Biochemist: The target is a DpnII-like type II restriction endonuclease domain: MSSVNEKQKVIAIETNFYRGTGSKPQEIVNSYIQRQNELKRCNIDFIWITDGFGWKKQKNQMNFAFERLDYILNISFIKRGLLEDIILSIFY

The starting nanobody, numbered sequentially along its chain, is: QVQLQESGGGLVQAGGSLRLSCAASGRTSIIQATGWFRQAPGKEREFVAAIDWFGDYTKYVDSVKGRFTISRDNSKNTVYLEMNSLKPEDTAVYYCGASLFFGARGIYAEAYAYWGQGTQVTVSS

Where do they meet?

Structural biologist: The target offers a helical stretch around M62 to R68, a strand from Y71 to N74, nearby loops, and a helix bearing I86 and I90. The nanobody's CDR3 lies along the strand, with CDR1 and CDR2 alongside. Every structure and binding effect here is computed, not measured.

Biochemist: The first step combines F102L and A109P in CDR3. What happens?

Structural biologist: Predicted affinity is higher, so this becomes the reference, our best design so far. Leucine keeps the phenylalanine's contact with target F66 and its backbone hydrogen bond to target I72, and now also nestles against target W55 and I72. Position 109 makes no lasting contact either way. Leucine may fit better, but the proline could contribute by stiffening the loop.

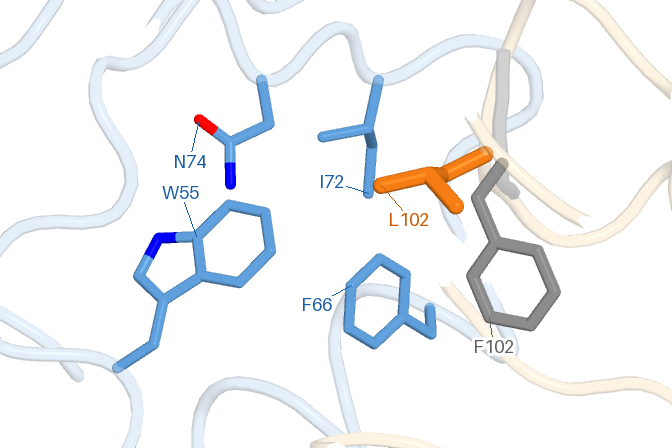
F102L beside target W55, F66, I72 and N74, with the old side chain gray, the new one orange and target residues blue. Dashes in these pictures mark polar contacts in a single prediction; a bond that most other predictions lack is treated as absent in the text.

Biochemist: What about L102Q?

Structural biologist: Computed binding goes down, and the complex has no reliable pose. A polar amide probably suits the greasy patch of target W55, F66 and I72 less well than leucine.

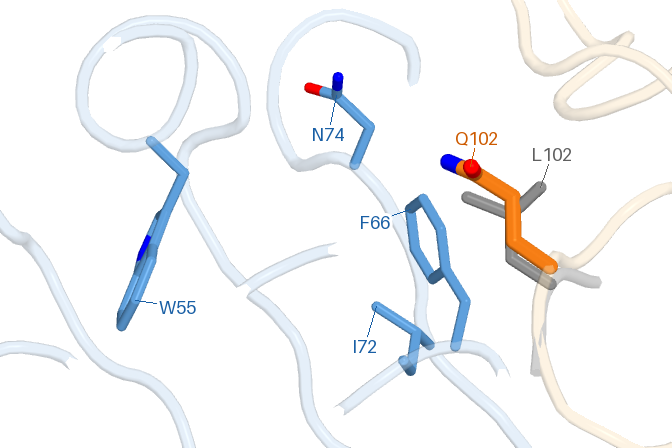
L102Q with target W55, F66, I72 and N74.

Biochemist: And S29T in CDR1 with R105Y in CDR3?

Structural biologist: Predicted binding is much weaker, with the nanobody's placement uncertain. Its S29 only grazes target F77 and L82, while R105 lies against target D70 and Y71, hydrogen-bonding to the latter. Losing a positive charge beside an aspartate could hurt, though the mutations aren't separated.

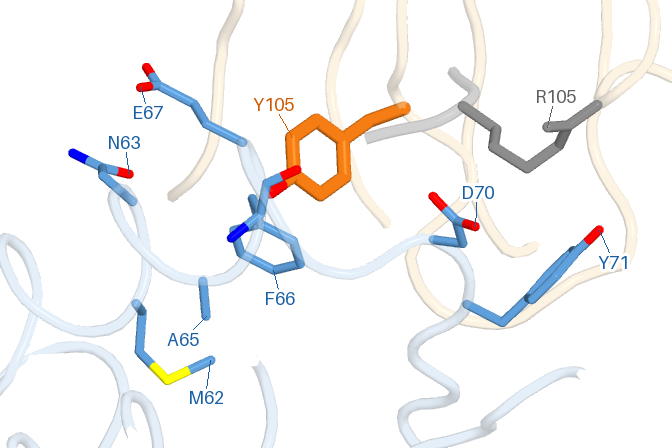
R105Y overlaid on the reference pose, near target F66, D70 and Y71.

Biochemist: Next come W53L in CDR2 and F101L in CDR3.

Structural biologist: The predicted effect is strongly negative, and no dependable pose emerges. In the reference, W53 just brushes target F77, whereas F101 sits against target Y71 and I90. Both side chains shrink, and this step alone can't assign the blame.

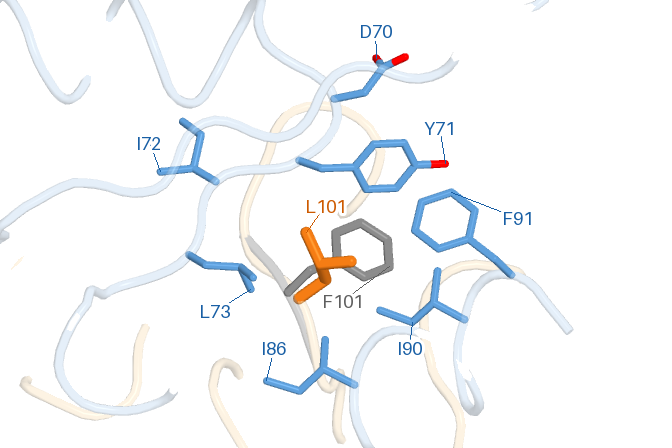
F101L amid target Y71, I86 and I90.

Biochemist: How does Y57G in CDR2 fare with R105N?

Structural biologist: Computed binding drops sharply, leaving the pose unresolved. Glycine removes the ring resting on target N63 and F66, and asparagine removes the long, charged side chain beside target D70 and Y71. Either loss could matter.

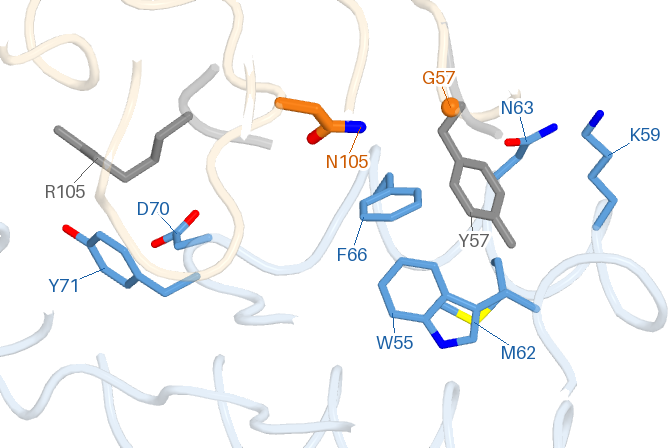
Y57G and R105N overlaid on the reference pose, with target N63, F66, D70 and Y71.

Biochemist: And Y57K alone?

Structural biologist: That is predicted to weaken binding greatly, with no trustworthy pose. Lysine would bring a charge to the tyrosine's spot by target F66, and the target's nearby K59 might repel it.

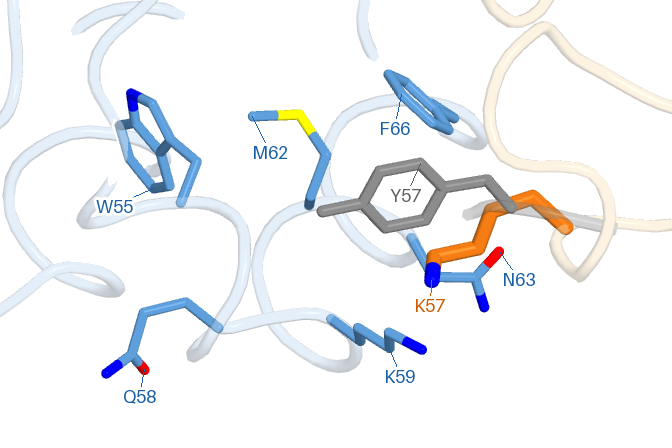
Y57K near target K59, N63 and F66.

Biochemist: What does W53L do by itself?

Structural biologist: Predicted affinity is much higher, making this the new reference. Where tryptophan only skimmed target F77, leucine settles against both F77 and N74, perhaps because a smaller hydrophobic group fits more closely. The nanobody's D56 also trades its salt bridge with target K56 for contact with target K59. This suggests F101L caused the earlier paired loss.

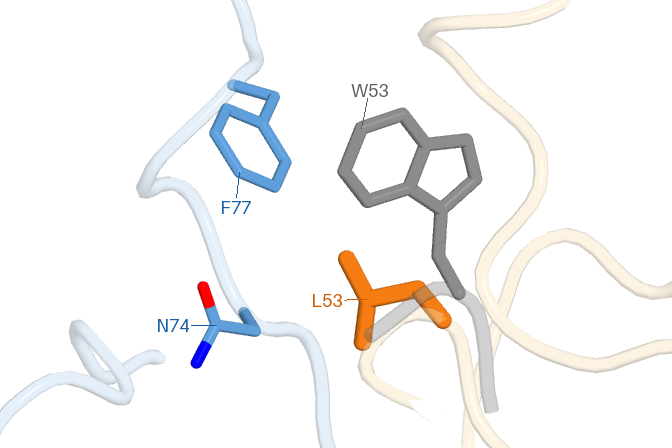
W53L with target N74 and F77.

Biochemist: Then L100W, in CDR3?

Structural biologist: The predicted effect is negative, and large. Leucine touches target I90, while tryptophan instead meets target D85, I86 and S89, hydrogen-bonding to the serine. Meanwhile, nanobody I30 loses target I86, L53 loses target F77, and F54 loses target N74. The bulky ring seems to gain its contacts by unseating other loops.

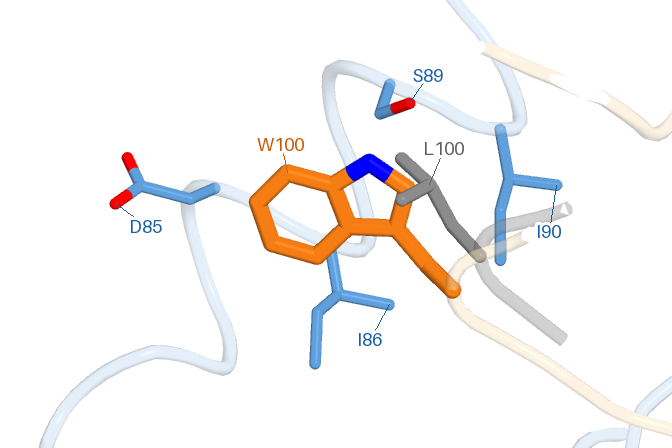
L100W beside target D85, I86, S89 and I90.

Biochemist: What about I30P in CDR1?

Structural biologist: Predicted binding is weaker. Proline still touches target I86, as isoleucine does, but nanobody L100 shifts from target I90 to I86, and D56 loses target K59. Proline's constrained backbone may nudge the fit, though the contacts give no clear cause.

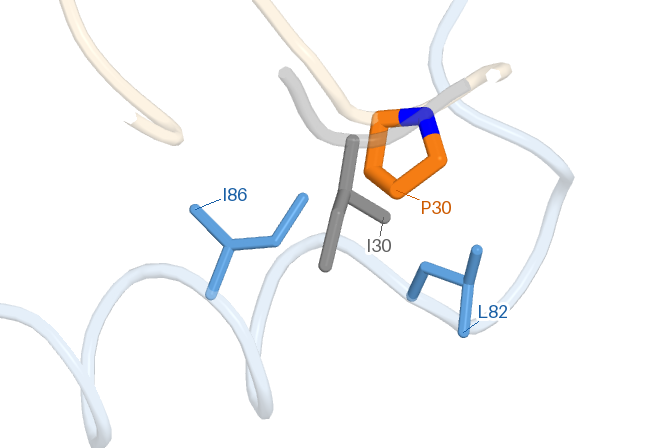
I30P with target L82 and I86.

Biochemist: Now F54I in CDR2, together with G103S in CDR3.

Structural biologist: Computed binding goes far down, and the pose is uncertain. The nanobody's F54 covers target N74 and F77, while G103 lies lightly against target F66, L69, D70 and I72. Losing the ring or crowding the glycine's space could each explain it.

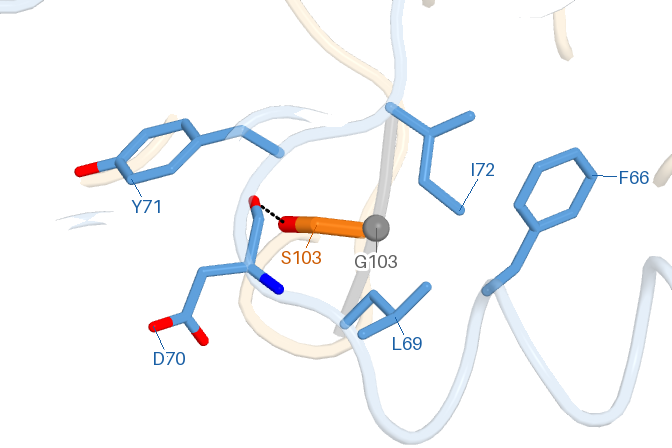
G103S among target F66, L69, D70 and I72.

Biochemist: And G103T on its own?

Structural biologist: Predicted affinity is much lower, without a credible pose. Glycine's light contacts may conceal a tight spot: a side chain could clash with the target or distort the loop, whose neighboring L102 and A104 make backbone hydrogen bonds to it.

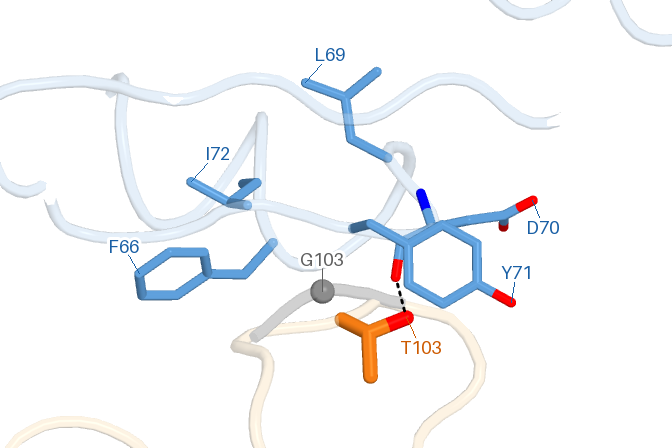
G103T among target F66, L69, D70 and I72.

Biochemist: How about F54L?

Structural biologist: It is predicted to weaken binding. Leucine keeps target F77 but loses N74, so the broader aromatic ring probably covers this surface better. Nanobody D56 lets go of target K59 and regains its salt bridge to target K56, evidently without compensating.

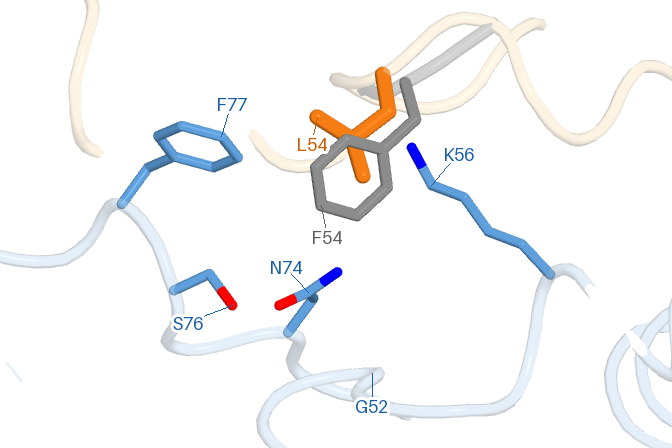
F54L near target K56, N74 and F77.

Biochemist: Next, Q32R in CDR1 with Y57I.

Structural biologist: Predicted binding is far weaker, and the nanobody can't be placed reliably. Its Q32 touches target L73 and N74 and hydrogen-bonds to the N74 backbone, an arrangement arginine may be too long for. Isoleucine might also fit poorly at target N63 and F66, so the cause stays open.

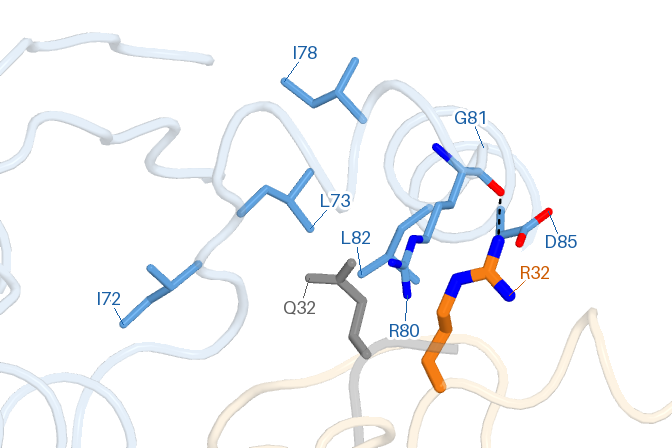
Q32R near target I72, L73 and L82.

Biochemist: What of D56G and K59D, both in the nanobody's CDR2?

Structural biologist: Their predicted effect is strongly negative, with no convincing pose. Glycine removes the acidic side chain that meets target K59. The nanobody's own K59 has no persistent target contact, so any effect of reversing its charge may be indirect. Neither mutation is isolated.

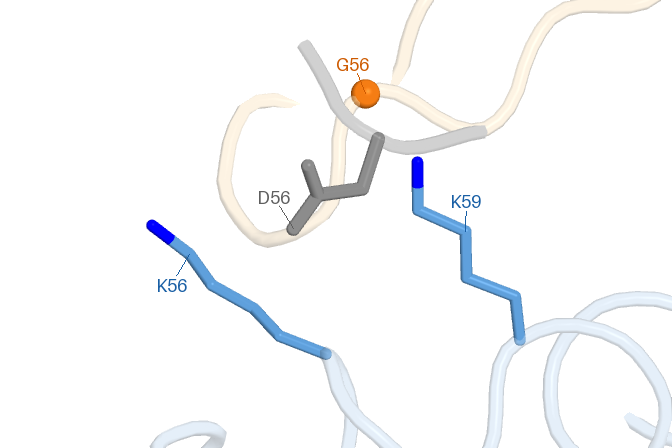
D56G overlaid on the reference pose, with target K56 and K59.

Biochemist: And L100E?

Structural biologist: Computed binding falls steeply, and the pose is unsettled. Glutamate would put a charge where leucine meets the hydrophobic target I90, probably a costly place to give up water.

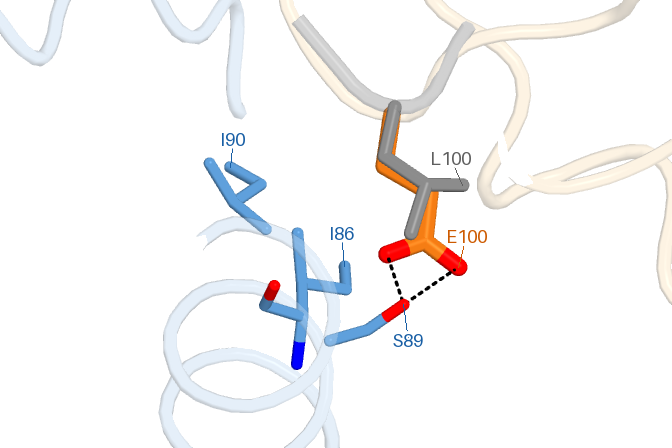
L100E beside target I86, S89 and I90.

Biochemist: What does Y57G do alone?

Structural biologist: Predicted affinity is much lower. The tyrosine's contacts with target N63 and F66 vanish, glycine makes no lasting ones, and nanobody L100 loses target I90. This position appears to need a side chain, so the earlier pairing says little about R105N.

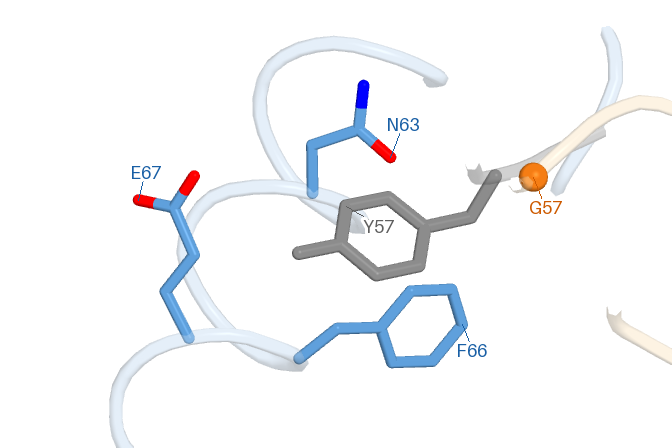
Y57G with target N63, F66 and E67.

Biochemist: And Y57M?

Structural biologist: The predicted effect is positive, and this becomes the reference. Methionine keeps target N63 and F66 and also reaches target W55 and K59. Nanobody D52 gains a hydrogen bond to target W55, and F54 gains target F53 and G54, although D56 loses target K59. A flexible chain without lysine's charge may let CDR2 settle closer than tyrosine allows.

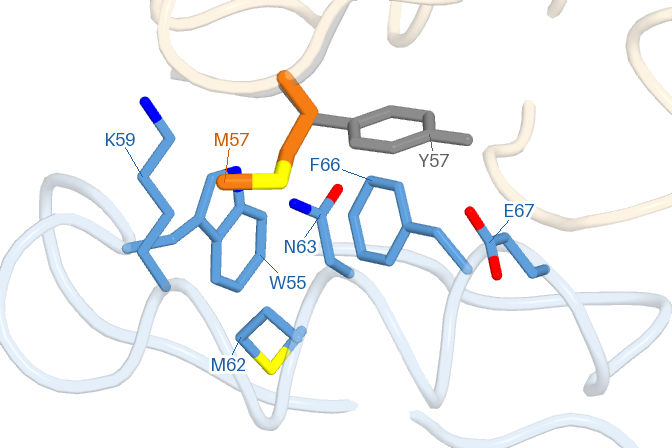
Y57M amid target W55, K59, N63 and F66.

Biochemist: What about S29N with R105D?

Structural biologist: The pair is predicted to weaken binding severely, with no reliable pose. Nanobody S29 only brushes target F77 and I78, while R105 lies against target D70 and Y71. An aspartate there could repel D70, but S29N may share the blame.

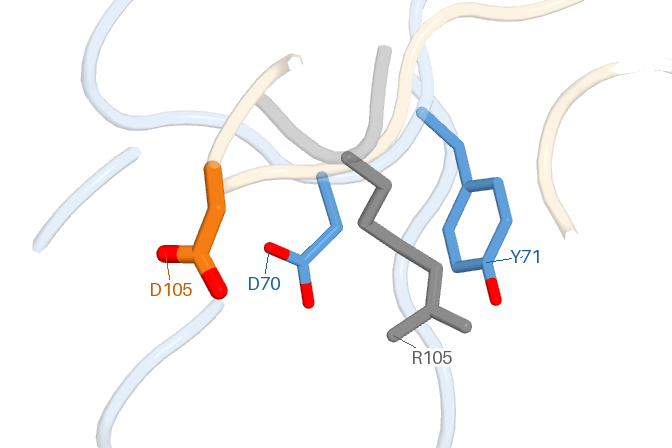
R105D overlaid on the reference pose, with target D70 and Y71.

Biochemist: Which design comes out best?

Structural biologist: The one carrying W53L, Y57M, F102L and A109P. Its interface is confidently modelled, and predicted binding is much stronger than at the start. Its sequence is: QVQLQESGGGLVQAGGSLRLSCAASGRTSIIQATGWFRQAPGKEREFVAAIDLFGDMTKYVDSVKGRFTISRDNSKNTVYLEMNSLKPEDTAVYYCGASLFLGARGIYPEAYAYWGQGTQVTVSS

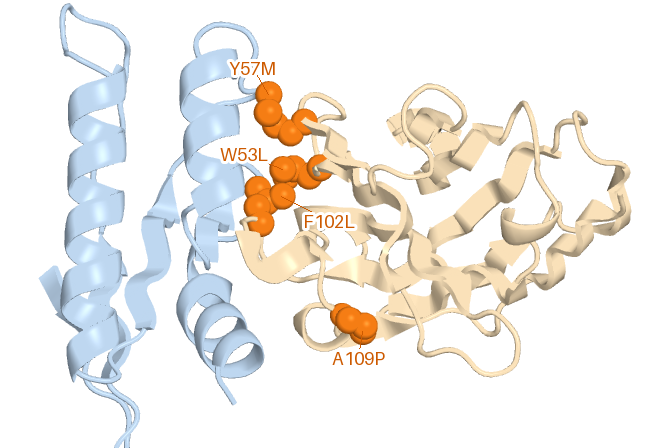
The final complex, with the target pale blue, the nanobody pale orange and side chains that differ from the start as orange spheres.

Biochemist: So what does this target want from a binder?

Structural biologist: The predictions favor well-fitted hydrophobic side chains around a set of backbone hydrogen bonds. In CDR3, that means leucine at 100 against target I90, phenylalanine at 101 against target Y71 and I90, and leucine at 102 against target F66 and I72. Glycine at 103 seems to leave room for L102 and A104 to bond with the target's backbone.

In CDR2, they favor leucine at 53 and phenylalanine at 54 by target F77, and methionine at 57 between target W55 and F66. In CDR1, I30 is preferred to proline at target I86. The nanobody's Q32, D56 and R105 supply polar contacts that look worth keeping, though they change only in paired mutations.

The predictions argue against tryptophan at 53 or 100, charge at 57 or 100, glutamine at 102, threonine at 103, and smaller residues at 54 and probably 101. Stripping 57 down to glycine is also disfavored, and extra contacts at one position seem a poor trade when other loops lose theirs.